A binder for this site on a bacterial BrnT family toxin has to cover oily and polar chemistry at once. Exposed strands carry aromatic and aliphatic side chains, while acids and arginines lie close by, so burying the first group risks stripping water from the second without offering a partner in return. The structures and binding outcomes described here are all computed, and experiments might show something different.

The target sequence is MKFVWDEHKNQINIKKHGVSFDEAKEVFDGSPLVYFDVDSSLNEDRYIAIGFSGARLLAVAFVNRDAGTTRIISARKALKSEEKRYGRGY

The starting nanobody is QVQLVESGGGLVQPGGSLRLSCVASGFTVSDFDMNWFRQAPGKEREFVAGVLSNGGITYYADSVKGRFTVSRDDAKNTVYLQMNSLKPEDTGVYYCKRSKGLYAGILWGQGTQVTVSS

Folding the sequences together gives this model.
């Protein structure tokens, strides 16, 4: 699995959320809970992955590109509601 | 020619089951995120379930979780939607969608009617 992102957005995300996209990609090394992001899926289908980066539970917004490439859009710590969903497995 | 063809819809009683098929031609389904949507009369299309291009991770709308199962058969270039414990609220036209790729646009199937009536 390959990851791509806009480095300018990565720097904004670090400043705003304290999460780098390098950390965010670790979520995909585990077993993330994925859901379809209805509110963000306008011109392309977008998803949220909820999973651990090792140290903490993250929510990572992403899209898939062709050739097995995942584009990371944003990343933050999971909300309490997302933690509950992750614990249930759905 | 690039297309998606849904089948397997029909009339079923509440509590029944149906299996929808979405056969793809002209491209490989495993290269794309593949999603099922449905549209009830007078309502907008809504997301139902899907499968990611890599890893085969599946995901579901809350309203169908635990009742519906999406799967992909790469050898048959087909996506399935197994629908169990059907409710009248599941009535609608079910569409298969190929998500947008870098050089491939969104593709919709023609839809298949599912009617759940008491």

Residues are numbered sequentially along each chain, without an antibody numbering scheme. At the outset, the nanobody's CDR2 and framework residues F37 and F47 cover the target's strand residues V34, F36, Y47 and F62. CDR1 forms hydrogen bonds to the target's D45, Y47 and N64, and CDR3 also reaches D45. Each step changes the nanobody and is compared with the working design, the best one up to that point.

The first step, N35K/K97R, brings a predicted decline in affinity from the starting design. In CDR1, lysine trades the hydrogen bond between N35 and the target's D45 for a salt bridge and still bonds to the target's Y47. In CDR3, arginine keeps the position 97 bridge to D45. However, the binder's S99 loses D45 and its F37 loses the target's F36, suggesting that these long cations crowd out their neighbours. Neither change is kept.

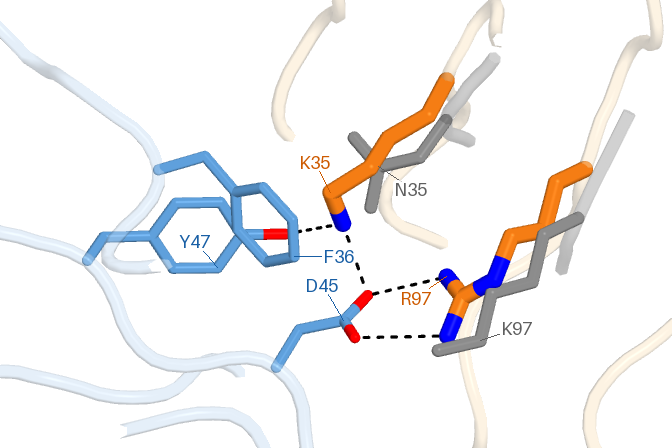
N35K/K97R is shown with old side chains in gray, new ones in orange, and target residues F36, D45 and Y47 in blue. Only one of the repeated predictions is pictured each time, with dashes for its possible hydrogen bonds; some don't hold up in repeat predictions, and the text doesn't count them.

N54F/Y103H leaves the nanobody a stronger binder in the model. At CDR2 position 54, phenylalanine gives up a hydrogen bond to the target's N64 but stays against its M1, a plausible nonpolar partner for a ring. H103 in CDR3 only grazes the target's D66, as tyrosine did, and the binder's L102 gains contact with the target's R65. The credit cannot be divided, and both changes enter the working design.

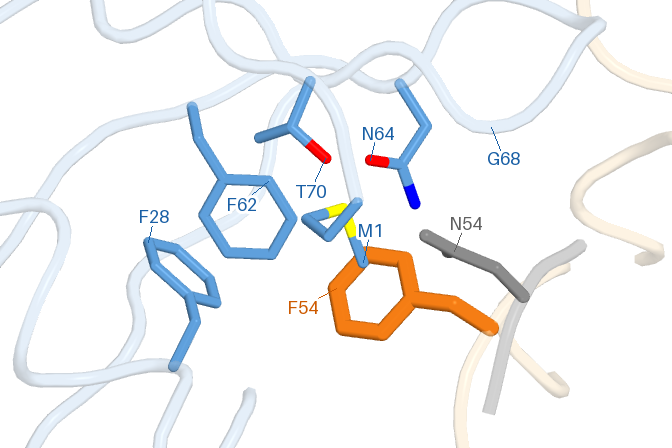
N54F is shown among target residues M1, F28, F62 and N64.

F54N/G101N is predicted to be binding-neutral. The restored asparagine touches the target's M1 and bonds to the backbone of its G68, while N101 in CDR3 meets the target's R65. The hydrogen bond to the target's D66 passes from the binder's L102 backbone to H103. Gains and losses may simply cancel, and the working design stands.

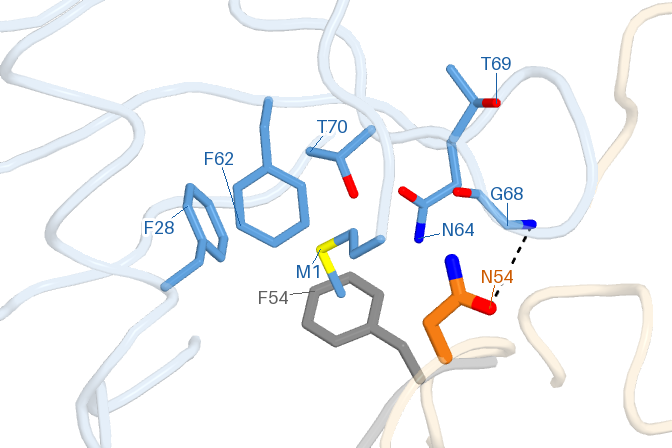
F54N is shown near target residues M1, N64 and G68.

What S99Y does, in the prediction, is sharply reduce binding. This CDR3 serine hydrogen-bonds to the target's D45, whereas tyrosine merely lies against E44 and D45. Further along the binder's loop, K100 and G101 find new contacts, but L102 loses its contact with the target's R65 and its bond to D66. The ring probably carries its hydroxyl too far out to replace serine's, so serine stays.

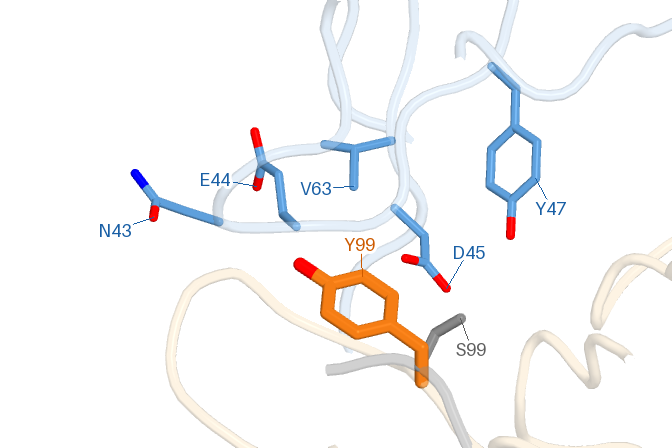
S99Y is shown beside target residues E44, D45 and Y47.

With L102R, predicted affinity shows no real departure from the working design. Leucine in CDR3 touches the target's R65 and D66 and bonds to D66 through its backbone. Arginine instead makes a backbone-to-backbone bond with R65, and its charge finds no partner. This looks like an even exchange, and it is not adopted.

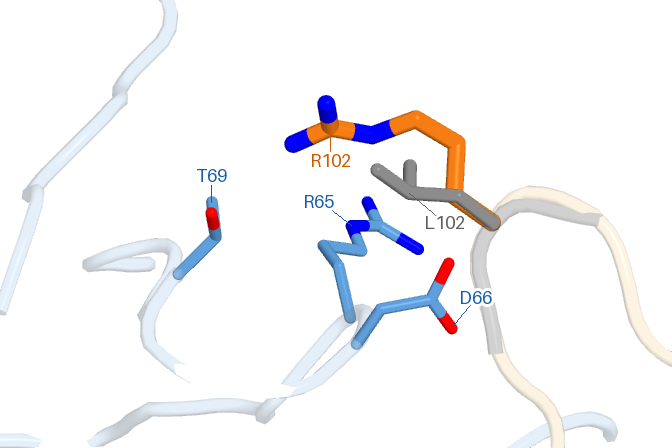
L102R is shown with target residues R65, D66 and T69.

G101V leaves the nanobody an about equally good binder, as modelled. Glycine only brushes the target's D66. Valine rests against the target's R65, but the neighbouring binder residue L102 loses its backbone bond to D66, which may offset the added contact. The working design is unchanged.

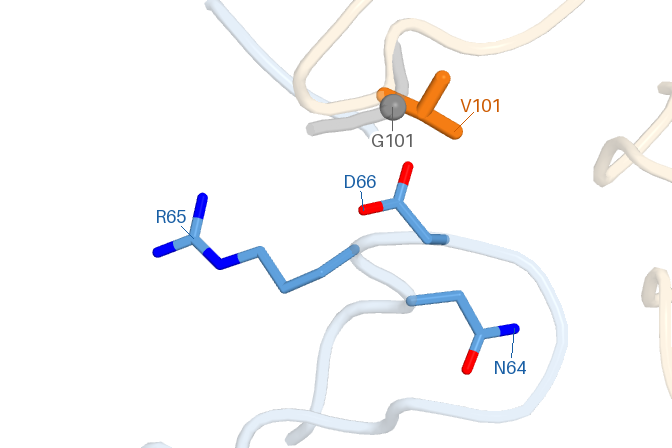
G101V is shown next to target residues N64, R65 and D66.

Y59S is a large predicted loss for binding. This CDR2 tyrosine lies over the target's V34 and Y47 and hydrogen-bonds to the latter. Serine reaches only V34, and the binder's D33 also loses its bond to Y47, as does L102 its contact with the target's R65. A hydroxyl apparently is not enough without the ring that positions it and covers the strands. Tyrosine is retained.

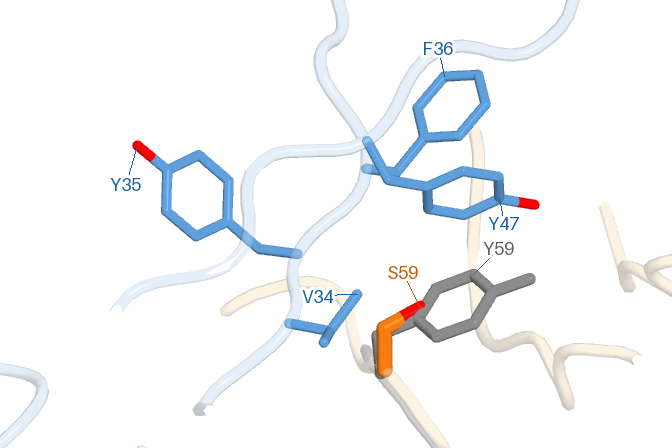
Y59S is shown against target residues V34, Y35, F36 and Y47.

The computed effect of L52F/F54Y is to reduce binding greatly. Both CDR2 residues keep their partners, with position 52 on the target's V34, Y47 and F62 and position 54 on its M1. The contacts therefore do not explain the result. A rigid ring may fit poorly where leucine sat, or the added hydroxyl may be costly to bury, and the pair is discarded.

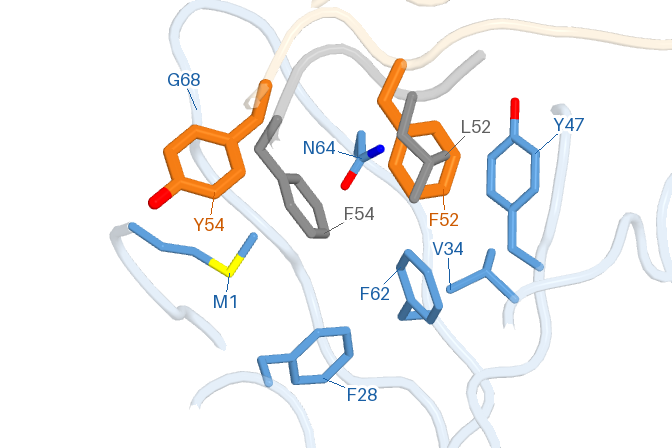
L52F/F54Y is shown with target residues M1, V34, Y47 and F62.

For Y59N, the prediction is a steep decline in affinity. Asparagine touches the target's Y35 and bonds to the backbone of F36, but abandons V34 and Y47. The bond from the binder's D33 to the target's Y47 disappears again. Since serine and asparagine fare alike, the position seems to need tyrosine's size and reach, and tyrosine stays.

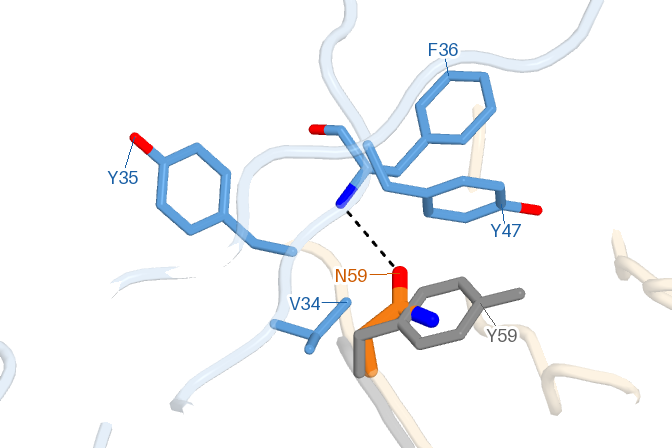
Y59N is shown against target residues V34, Y35, F36 and Y47.

G55R/G101V leaves the nanobody a stronger predicted binder. Glycine 55 in CDR2 has no lasting contact with the target, whereas arginine hydrogen-bonds to the backbone of the target's F28 and G30. Carbonyls where a helix gives way to a loop are natural acceptors for a guanidinium group. V101 again meets the target's R65, but it was neutral alone, so arginine is the likelier source of the gain. Both are carried forward.

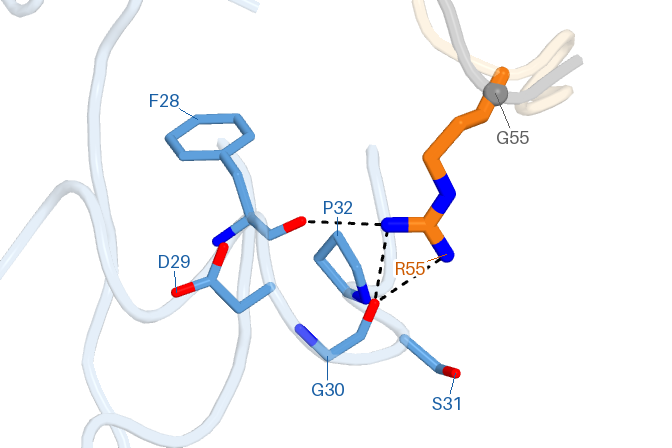
G55R is shown near target residues F28, D29 and G30.

K97R/I106V, in CDR3, is a heavy loss for modelled binding. Arginine preserves the salt bridge to the target's D45, and valine loses isoleucine's faint contact with the target's N43. The whole pose shifts, separating the binder's N35 from the target's D45 and Y47, and its L52 from the target's F62. Both designs containing K97R have disturbed this region, which casts suspicion on the bulkier cation without isolating it. Neither change is kept.

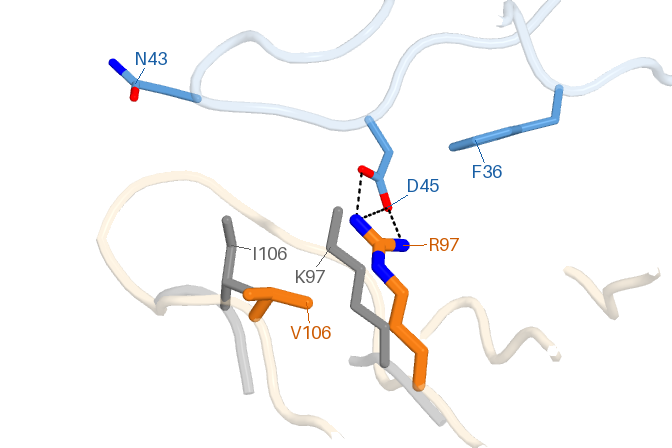
K97R/I106V is shown with target residues F36, N43 and D45.

What L102R does on the present working design is boost predicted binding. Leucine here already has the backbone bond to the target's R65. Arginine keeps it and adds a salt bridge to the target's D66, which apparently outweighs the nearby positive charge of R65. The same change was neutral earlier, when no bridge formed, so the newly added V101 or R55 may help position it. R102 joins the working design.

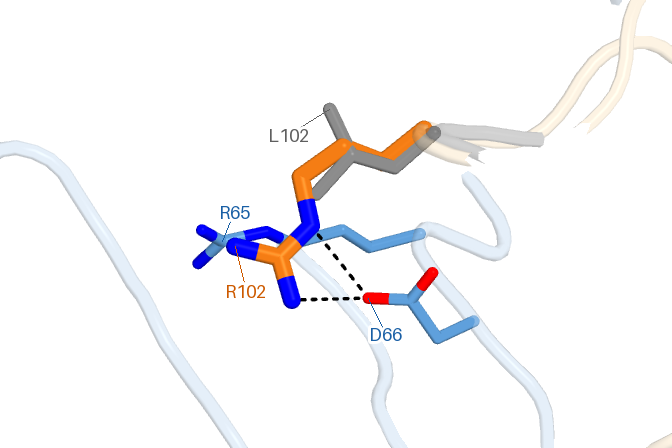
L102R is shown beside target residues R65 and D66.

Predicted affinity falls far below the working design with F54N/R55G. Phenylalanine had been touching the target's F28 as well as M1. Asparagine keeps M1 and bonds to the target's N64 and T70, while glycine forfeits the bonds to the F28 and G30 backbone. The new polar contacts seem a poor substitute for this hold on the end of the helix, and F54 and R55 remain.

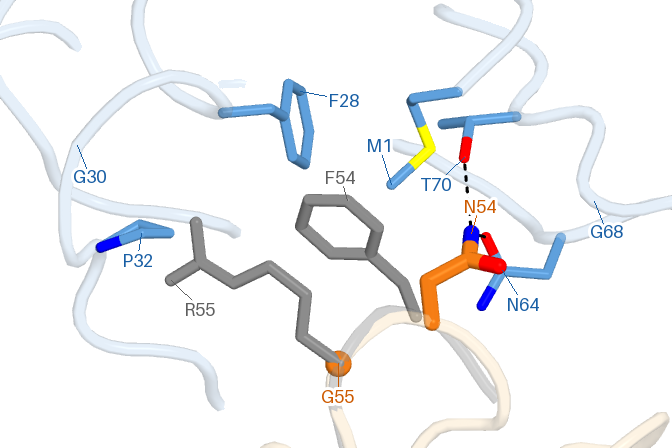
F54N/R55G is shown with target residues M1, F28, G30, N64 and T70.

I57L/S99I leaves the nanobody a much weaker binder by prediction. I57 in CDR2 had rested on the target's P32 and V34, and S99 had bonded to its D45. The variant cannot be placed reliably on the target, so its contacts are unknown. Isoleucine cannot supply serine's hydrogen bond, which would fit the S99Y result, but I57L may also contribute. Both are dropped.

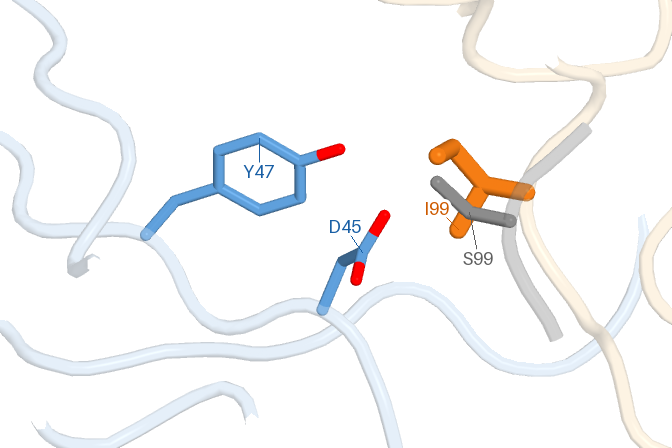
S99I is shown near target residues D45 and Y47.

D31T is binding-neutral in the model. The CDR1 aspartate touches the target's A67, while threonine only skims A67 and N64, and the binder's S53 gains a hydrogen bond to N64. This peripheral position seems to ask little of its side chain, and the working design keeps aspartate.

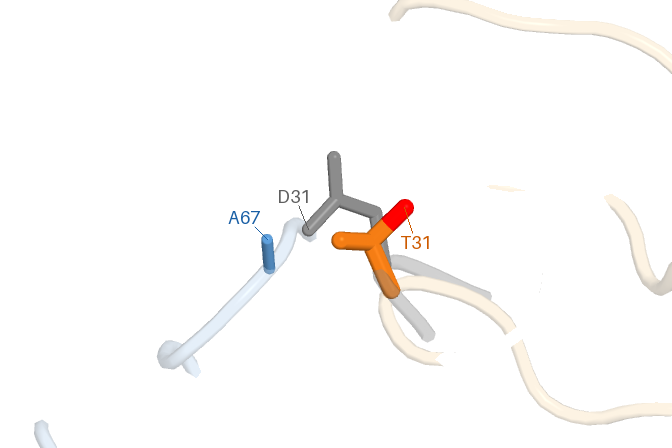
D31T is shown beside target residue A67.

What L52M/K97H is expected to do is cut binding severely. It replaces both the leucine seated on the target's V34, Y47 and F62 and the lysine paired with its D45, and no dependable binding geometry emerges. Histidine is shorter than lysine and mostly uncharged, and methionine is more flexible than leucine. Either could be responsible, and neither is kept.

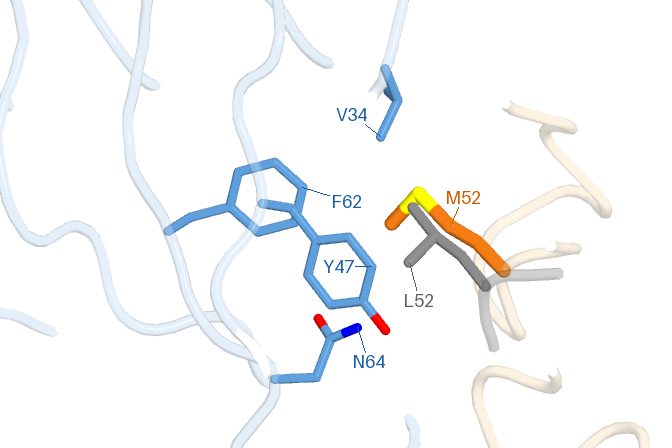
L52M is shown among target residues V34, Y47, F62 and N64.

R55G alone brings a decline in predicted affinity. The bonds to the target's F28 and G30 backbone vanish, and the binder's distant R102 loses its bridge to the target's D66. The binder's F54 gains contact with the target's F62 and N64, without making up the difference. This isolates a contribution from R55, which stays. The larger fall with F54N/R55G suggests that phenylalanine also helps in this setting.

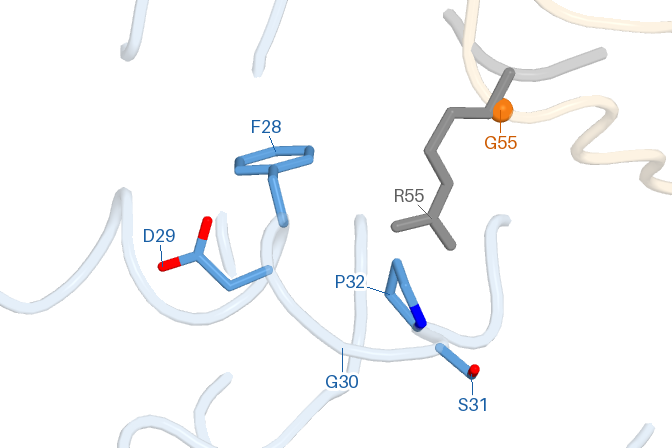
R55G is shown near target residues F28, D29 and G30.

R55Y/I106P leaves the nanobody a far weaker binder in the computed comparison. Tyrosine scarcely reaches the target's F28 and makes none of arginine's backbone bonds. Proline loses the slight contact with the target's N43 and may constrain CDR3. A new bond from the binder's S99 to the target's Y47 does not compensate, and the pair is set aside.

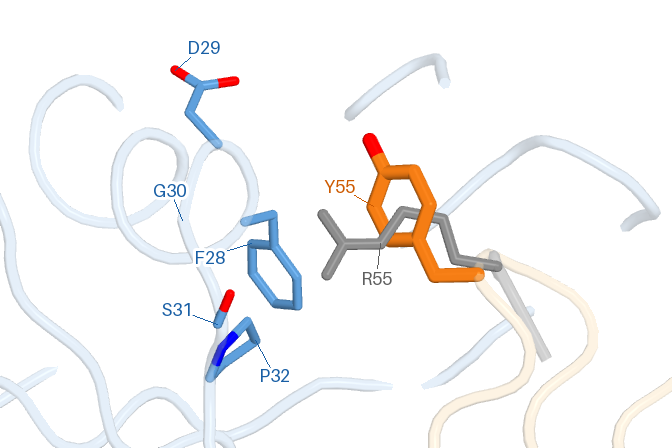
R55Y is shown with target residues F28, G30 and P32.

R55Y by itself is a large predicted loss for binding, so proline is not needed to explain the previous result. Tyrosine lies against the target's M1 and F28 without bonding to the backbone, and the binder's F54 loses F28, although S53 and F54 find other contacts. Tyrosine may cost more than glycine does because it both removes arginine's bonds and competes with the neighbouring ring. Arginine is retained.

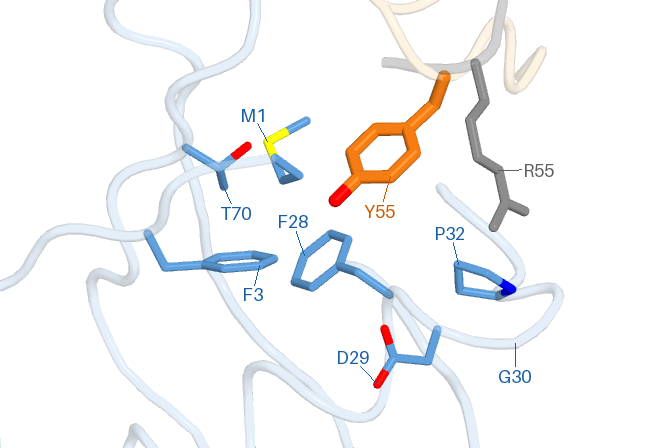
R55Y is shown among target residues M1, F28 and G30.

The best design overall carries N54F/G55R/G101V/L102R/Y103H. It is predicted to bind far better than the starting nanobody, and its interface is modelled with confidence.

Its sequence is QVQLVESGGGLVQPGGSLRLSCVASGFTVSDFDMNWFRQAPGKEREFVAGVLSFRGITYYADSVKGRFTVSRDDAKNTVYLQMNSLKPEDTGVYYCKRSKVRHAGILWGQGTQVTVSS

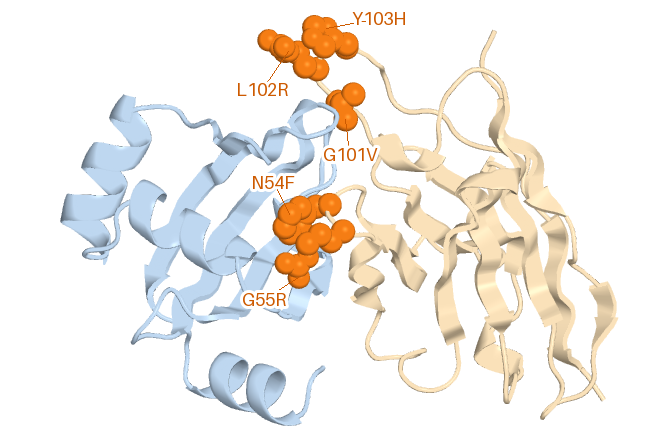
The final complex is shown with the target in pale blue, the binder in pale orange, and side chains that differ from the start as orange spheres.

The predictions favor preserving the centre of this interface and building at its edges. Over the target's strands, they favor tyrosine at binder position 59, with L52 and I57 as aliphatic neighbours, although those two were changed only in pairs. Around the target's D45 and Y47, they favor the binder's compact polar residues D33, N35 and S99 together with lysine at 97. At one edge, they favor arginine at 55 to bond to the target's F28 and G30 backbone, beside phenylalanine at 54 against M1 and F28. At the other, they favor arginine at 102, provided it can reach the target's D66. Binder positions 31 and 101 appear more tolerant. The changes to avoid are small polar residues at 59, bulk at 99 and glycine or tyrosine at 55, and larger cations crowded around the target's D45 also warrant caution.